The target is single-stranded DNA-binding protein from Rothia.

Target sequence: MGNLADDPVLRYGPDGKAWVSGRIIENKKDRYDPITKTWVKNENKLVLSYKLSGALAEHFAQSAKKGQRWVITGDLVTREFEKDGVRRSMTEIIGTDAAASVMFGTTSFTRASSGHH

Starting binder sequence: GRTVRIELEPYRDARGRRRVNVVVPVNPGLRGSISARDLRRAIRRLQRGEISRAEAARELAEAFLASQ

The two are predicted to dock like this:
């Protein structure tokens, strides 16, 4: 769960598959130290790449905006690849669902519909 | 009315072939989709030189908006 780094941008590949990718940023919770009876600030952030596909990607691109708080659920994967002769890796969530957080705002629901059939 | 600016994003696939993603910079609240059939038809016609990039983008924008 975290805040979207950028507005989602919907893409269609040549096979017609819709997809969106981006980054989600989670600030780690502060920790209570029972010895000193103080809260210790956690300055670490988790930045995670996400990818959504299909109808989920289309609905997400229509719903989500930079800075909004969202939960993305799915499979966390790390893949390796080579770019310009350099071996690289990327860890990302392959999302199977997404939900807007109402901690800081409100939402409304519109059913995705081709309604007349 | 409603408008959407479709962009074409070139890339190379794993086999090195030149390909195009169709990019939809969607505003919040703008809804639509492009069917696989409409997408493939427009891209095939573009690759064959039957339509321009501007014509392909307009055709796909119309398909996106009409899907509601």
């Amino acid at each position: 769960m975290g805040n979207l780094a950028d507005d989602p941008v919907l893409r269609y590949g040549p096979d017609g598959k819709a997809w969106v990718s981006g980054r989600i940023i989670e600030n780690k919770k502060d920790r209570y130290d029972p010895i000193t009876k103080t809260w210790v600030k956690n300055e670490n952030k988790l930045v995670l790449s996400y990818k959504l596909s299909g109808a989920l990607a289309e609905h997400f691109a229509q719903s989500a905006k930079k800075g909004q708080r969202w939960v993305i659920t799915g499979d966390l994967v790390t893949r390796e690849f080579e770019k310009d002769g350099v071996r690289r890796s990327m860890t990302e969530i392959i999302g199977t669902d997404a939900a807007a957080s109402v901690m800081f705002g409100t939402t409304s629901f519109t059913r995705a519909s081709s309604g007349h059939h | 009315g409603r408008t959407v600016r479709i962009e074409l994003e070139p890339y190379r696939d794993a086999r090195g072939r030149r390909r195009v993603n169709v990019v939809v910079p969607v505003n919040p609240g703008l809804r639509g989709s492009i069917s696989a059939r409409d997408l493939r038809r427009a891209i095939r016609r573009l690759q064959r030189g039957e339509i321009s990039r501007a014509e392909a983008a307009r055709e796909l924008a119309e398909a996106f908006l009409a899907s509601q």

Every structure and effect on binding described here was computed by a structure prediction model, so each is an informed guess rather than a measurement.

## Variant 1

The first swaps were Arg19→Phe/Val24→Phe/Gly32→Trp/Ala36→Leu. Binder Arg19 rested on target Pro14, and Val24 paired its backbone with target Leu10 while touching Leu10 and Tyr12. In a loop, Gly32 made a backbone hydrogen bond to target Gln62, and helical Ala36 grazed target Asp15 and Gly16.

The variant was predicted to bind far worse than the start. It could not be placed reliably on the target. Three small interface residues had grown at once, so crowding was a plausible cause.

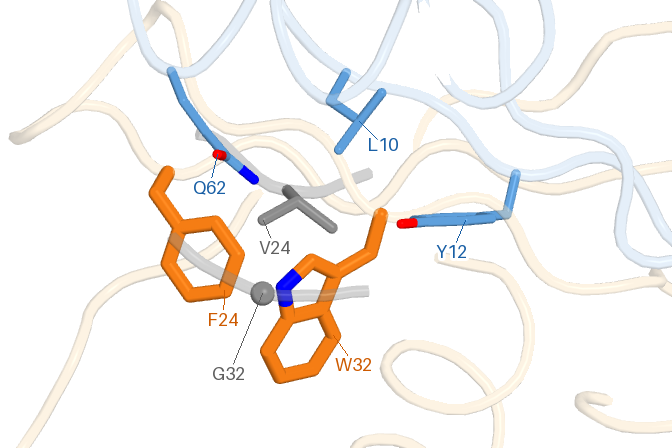
Binder Val24→Phe/Gly32→Trp near target Leu10, Tyr12 and Gln62, with old side chains gray, new ones orange and target residues blue. Throughout, dashed lines are the polar contacts of just the one model drawn; only those that persist from model to model count as bonds in the text.

## Variant 2

In Asn27→Pro/Leu39→Val, the binder's loop residue Asn27 had no lasting target contact, while Leu39, in the first helix, lay against target Tyr12, Pro14 and Gly16.

Predicted binding was much stronger, and this became the running best. Val39 kept target Tyr12 and Gly16, while Pro27 stayed clear of the target. Binder Val22, Val23 and Ala36 gained packing on target Tyr12, Arg11 and Gly16 respectively, although Val26 lost target Gln62. The shorter valine may have let the binder settle closer, or proline may have stiffened the loop.

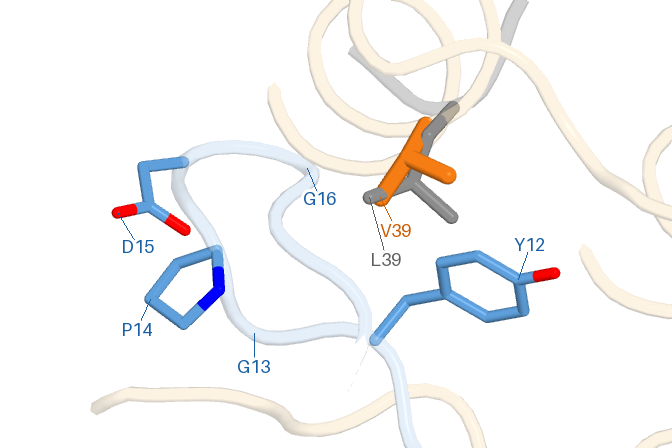
Binder Leu39→Val beside target Tyr12, Pro14 and Gly16.

## Variant 3

Tyr11→Phe/Val26→Asp changed a first-strand tyrosine that brushed target Pro14 and a loop valine now without a steady partner.

The modelled interaction suffered badly, and no trustworthy complex emerged. Losing a hydroxyl and gaining a charge at such lightly engaged positions did not obviously explain the result.

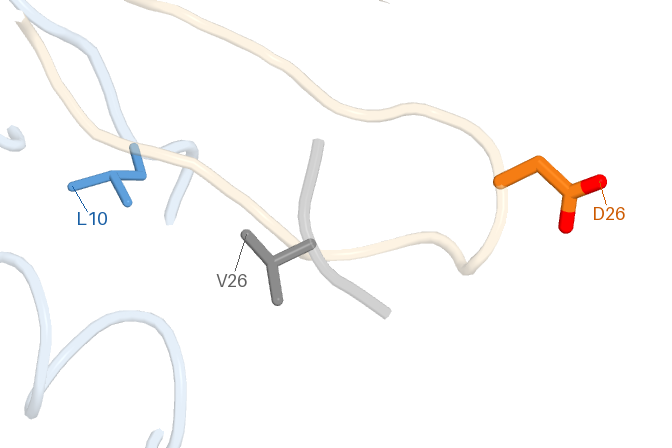
Binder Val26→Asp near target Leu10.

## Variant 4

Next came Val20→Leu/Val24→Ala/Arg31→Phe/Ser67→Gln. Binder Val20 skimmed target residues 12 to 14, Val24 covered target Leu10 and Tyr12, and Arg31 leaned on target Gln62. Ser67, in the second helix, had no regular contact.

This variant probably bound worse than the running best, by the prediction. Leu20 and Phe31 kept the old contacts, Gln67 grazed target Gly115, and binder Ser33 gained a hydrogen bond to target Glu58. Ala24 retained its backbone pairing but no longer reached target Tyr12, a loss of hydrophobic packing that may have outweighed the gains.

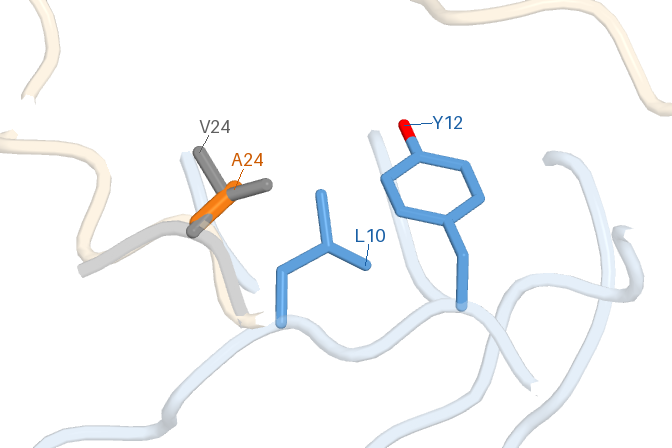
Binder Val24→Ala beside target Leu10 and Tyr12.

## Variant 5

The swaps were Glu9→Phe/Ala36→Gly/Phe64→Ile/Gln68→Thr. Binder Glu9, on the first strand, formed a salt bridge with target Arg11. Ala36 sat on target Gly16, Phe64 lightly touched target Leu10 and Tyr12, and terminal Gln68 was free.

Much weaker binding was expected, and the model found no dependable arrangement. Phenylalanine could not supply the charge for the salt bridge, and glycine tends to loosen helices, so either might have contributed.

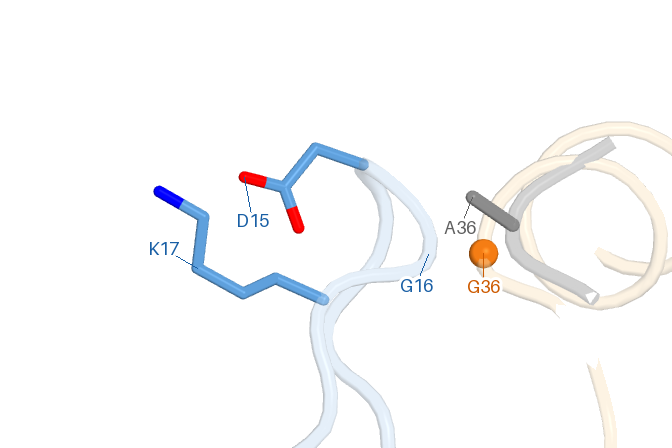
Binder Ala36→Gly near target Asp15, Gly16 and Lys17.

## Variant 6

Val23→Gly/Gln68→Leu altered a second-strand valine that packed against target Arg11, along with the binder's unengaged last residue.

The computed interaction suffered. Gly23 only brushed target Leu10 and Arg11, and Leu68 found no partner. Binder Glu9 added packing on target Arg11, but Val24 lost its packing on target Leu10 and Gly32 its bond to target Gln62. Valine favors strands, so a flexible glycine probably loosened its neighbors too.

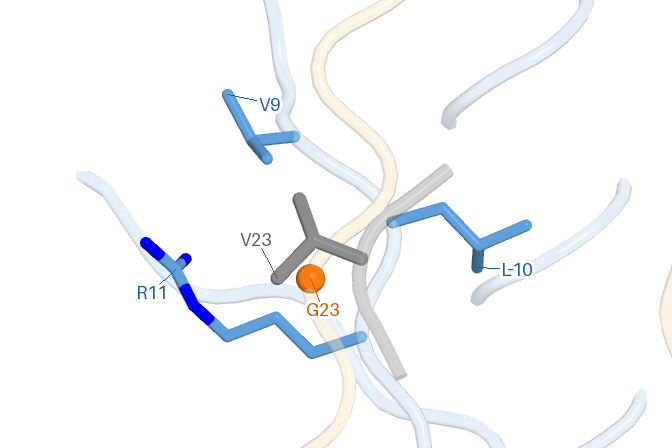
Binder Val23→Gly beside target Val9, Leu10 and Arg11.

## Variant 7

In Val26→Asp/Phe64→Trp, binder Val26 lacked a steady contact, and Phe64 reached from the second helix just to the edge of target Leu10 and Tyr12.

The model suggested better binding, making this the running best. Asp26 formed a salt bridge with target Lys65, and Trp64 packed on target Leu10 and Gln62. Binder Pro27 now met target Gln62, while Arg31 moved from it to target Ala112. Asp26 had also appeared in variant 3, so its value apparently depended on context, perhaps on the larger tryptophan ring bridging the target's strand and helix.

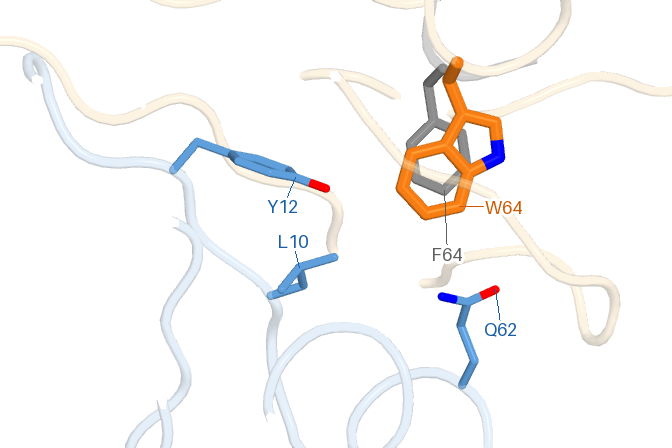
Binder Phe64→Trp beside target Leu10, Tyr12 and Gln62.

## Variant 8

Asp26→Gly/Ile43→Glu replaced the binder's salt-bridge partner for target Lys65 and a first-helix isoleucine resting on target Pro14.

Predicted binding fell far below the running best, with no credible placement of the binder. Removing an ion pair and putting a charge against a nonpolar proline ring were both likely to be costly.

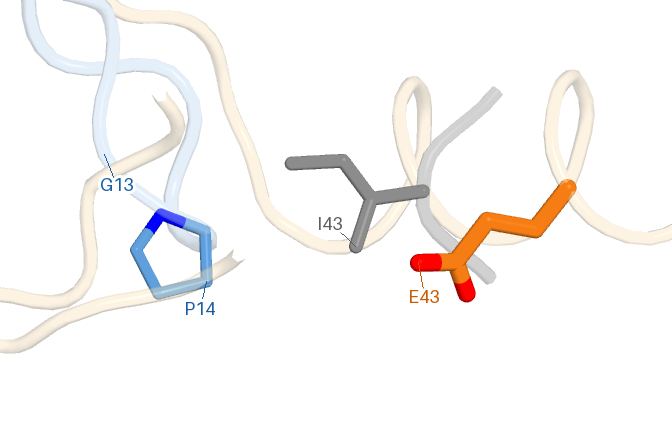
Binder Ile43→Glu near target Gly13 and Pro14.

## Variant 9

The swaps were Tyr11→Phe/Val20→Ala/Arg31→Gly/Leu46→Phe. Binder Tyr11 grazed target Pro14, and Val20 skimmed target residues 12 to 14. Arg31 lay on target Ala112 and Ser113, while Leu46, in the first helix, made no lasting contact.

The modelled interaction benefited, and all four swaps entered the running best. Phe11 packed on target Pro14, and Gly31 made a backbone hydrogen bond to target Gln62. Ala20 remained peripheral and Phe46 stayed off the target. Glycine's flexibility may have let the loop turn toward the target helix. No swap could be credited alone, and Phe11, like Asp26, had fared very differently in variant 3.

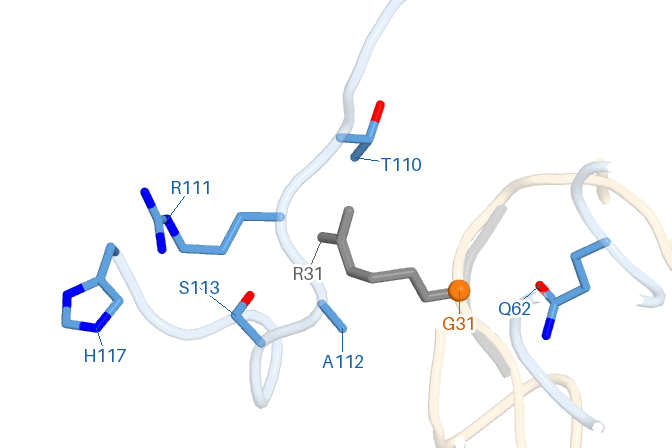
Binder Arg31→Gly near target Gln62, Ala112 and Ser113.

## Variant 10

Asp26→Met/Gly32→Ala changed two binder loop residues, one paired with target Lys65 and the other bonded through its backbone to target Gln62.

The variant was computed to bind far worse. Met26 found no partner, and Ala32 merely grazed target Gln62. Binder Leu30 gained packing on target Gln62 and Thr110, but Gly31 and Ile34 lost their backbone bonds, and Val24 lost its packing on target Leu10. Beyond the missing salt bridge, the added methyl group may have forced the loop into another shape.

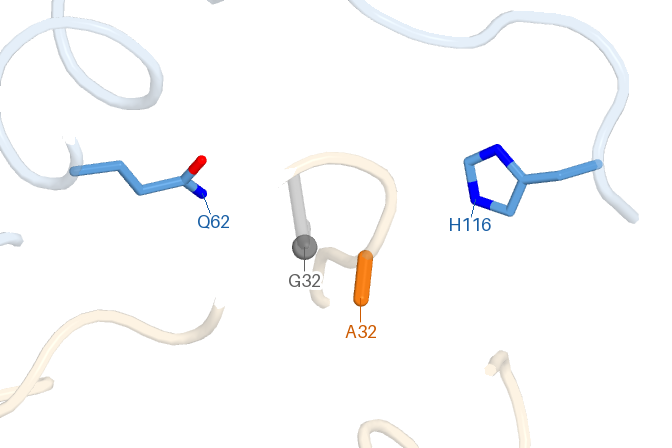
Binder Gly32→Ala near target Gln62 and His116.

## Variant 11

In Asn21→Ser/Leu30→Phe, the binder's second-strand Asn21 lightly touched target residues 11 to 14 and Trp19, and loop residue Leu30 brushed target Gln62.

Weaker binding than the running best was expected. Ser21 grazed only target Tyr12 and Gly13, Phe30 had no steady contact, and binder Gly31 lost its bond to target Gln62. Reduced coverage of the target strand or a disturbed loop could have been responsible.

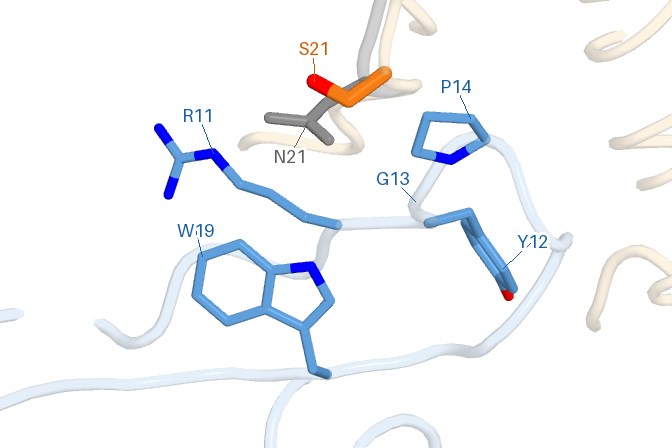
Binder Asn21→Ser beside target Arg11, Tyr12, Pro14 and Trp19.

## Variant 12

Next was Glu9→Leu/Ala20→Thr/Val24→Ala/Gly32→Ala. Binder Glu9 paired with target Arg11, Ala20 skimmed target Gly13 and Pro14, Val24 held target Leu10 and Tyr12, and Gly32 bonded to target Gln62.

The predicted interaction suffered severely, leaving the binder's position uncertain. Positions 9, 24 and 32 had each been changed in earlier variants with weaker predictions, so several anchors were probably compromised together.

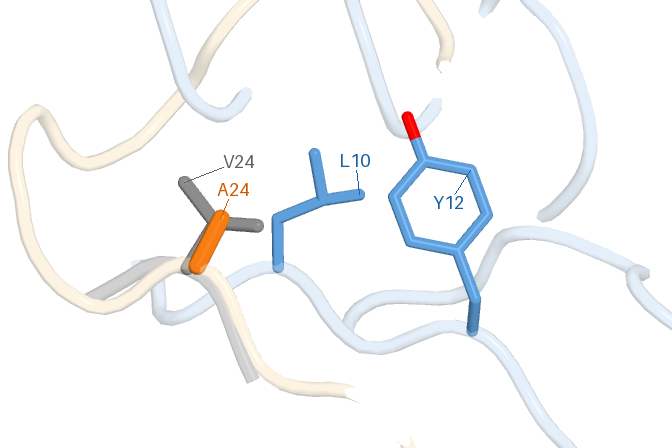
Binder Val24→Ala near target Leu10 and Tyr12.

## Variant 13

Glu9→Tyr/Ile34→Leu replaced the partner of target Arg11 and a binder loop isoleucine that both packed on target Tyr12 and bonded to it through the backbone.

The model pointed to far worse binding. The binder shifted on the target, and neither new residue kept a steady contact. The lost charge may have sufficed, though leucine branches differently from isoleucine and may also have fitted poorly.

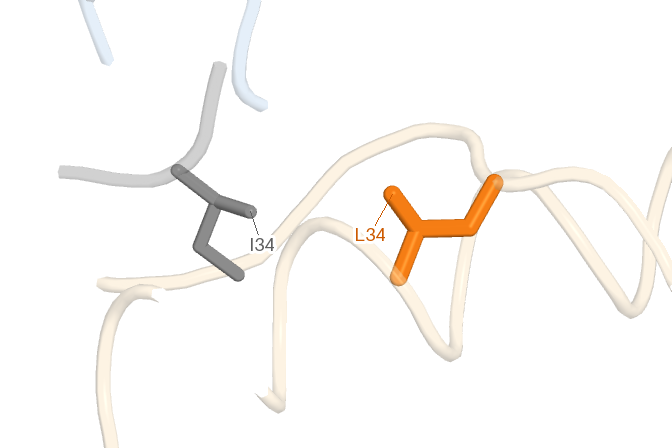
Binder Ile34→Leu, with no target residue close enough to be drawn.

## Variant 14

The swaps were Val23→Phe/Pro27→Met/Gly29→Val/Arg40→Lys. Binder Val23 lay on target Arg11, Pro27 on target Ala61 and Gln62, and Gly29 just reached Gln62. Arg40, in the first helix, packed on target Asp15 and hydrogen-bonded to its backbone.

Much weaker binding was predicted, and no reliable complex formed. Extra bulk in the strand, a reshaped loop or the loss of arginine's hydrogen-bonding group could each have mattered.

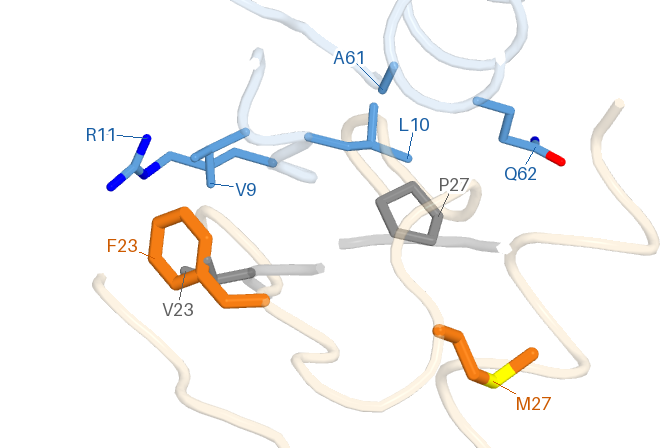
Binder Val23→Phe/Pro27→Met near target Leu10, Arg11, Ala61 and Gln62.

## Variant 15

In Arg19→Lys/Val39→Pro, binder Arg19 rested on target Pro14, and Val39 on target Tyr12 and Gly16.

The computed interaction suffered greatly. Lys19 kept its contact, but Pro39 had none. Binder Ala36 lost its packing on target Gly16, Arg40 its bond to target Asp15, and Trp64 its packing on target Gln62. Proline lacks the backbone hydrogen that a helix needs, so it probably distorted the first helix.

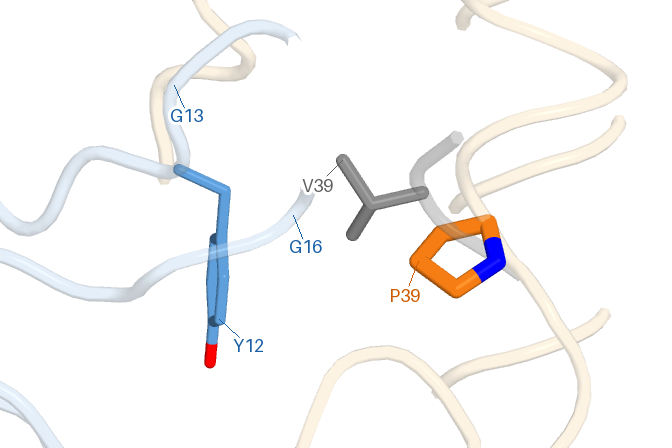
Binder Val39→Pro beside target Tyr12, Gly13 and Gly16.

## Variant 16

Asn21→Ala/Pro27→Ser changed the binder asparagine that skimmed target residues 11 to 14 and Trp19, and the proline packed on target Ala61 and Gln62.

This variant was predicted to bind far worse. Ala21 brushed only target Tyr12. Ser27 hydrogen-bonded to the backbone of target Pro8 and Ala61, and binder Gly29 paired with the backbone of target Gln62. However, Asp26 lost target Lys65, while Gly31 and Trp64 lost target Gln62. The new bonds apparently did not repay the rearrangement of a loop that proline had restrained.

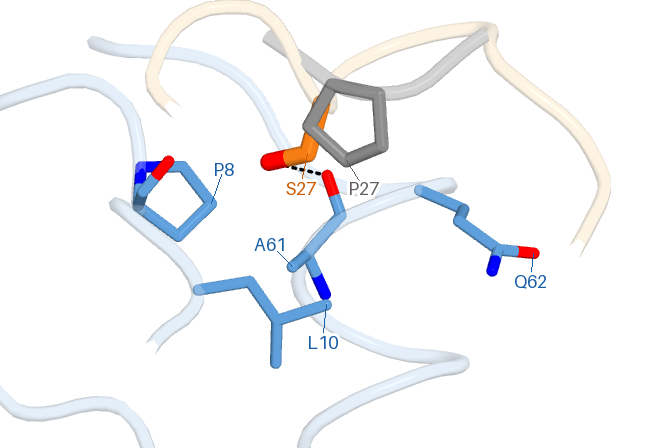
Binder Pro27→Ser beside target Pro8, Ala61 and Gln62.

## What the target wants

Variant 9 was the overall best, with a confidently modelled interface and far stronger predicted binding than the start. It carried the swaps of variants 2, 7 and 9.

Final binder sequence: GRTVRIELEPFRDARGRRRANVVVPDPPGLGGSISARDVRRAIRRFQRGEISRAEAARELAEAWLASQ

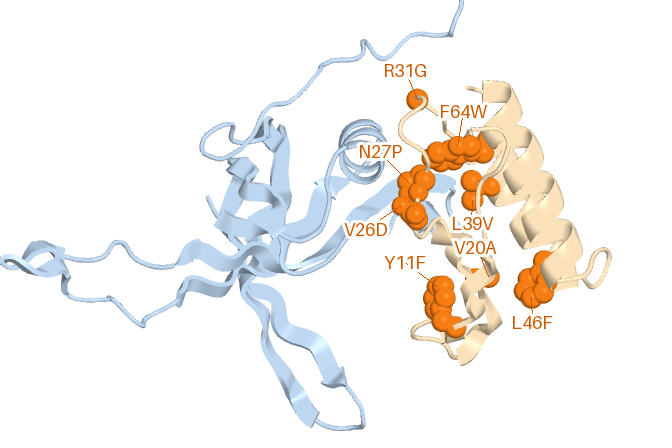
The final complex, with the target pale blue, the binder pale orange and side chains that differ from the start as orange spheres.

The predictions favored a binder strand paired with target Leu10 and Tyr12, using valines at 22 to 24, with acidic Glu9 facing target Arg11. Nonpolar binder residues surrounded target Tyr12, notably Ile34, compact Val39 and large Trp64. Binder Phe11, Arg19 and Ile43 enclosed target Pro14, while Ala36 sat on target Gly16 and Arg40 bonded to the backbone of target Asp15.

Against the target's helix, the predictions favored a binder loop with rigid Pro27 and glycines at 31 and 32 bonding to target Gln62. Binder Asp26, accompanied by Trp64, paired with target Lys65.

Because swaps always came in groups, the warnings for single positions remained inferences. The predictions argued against removing either acidic residue from the final binder, resizing Val23 or Val24, shortening Asn21, replacing Pro27 or adding a side chain at 32. They also disfavored a charge at 43 and a proline within the first helix.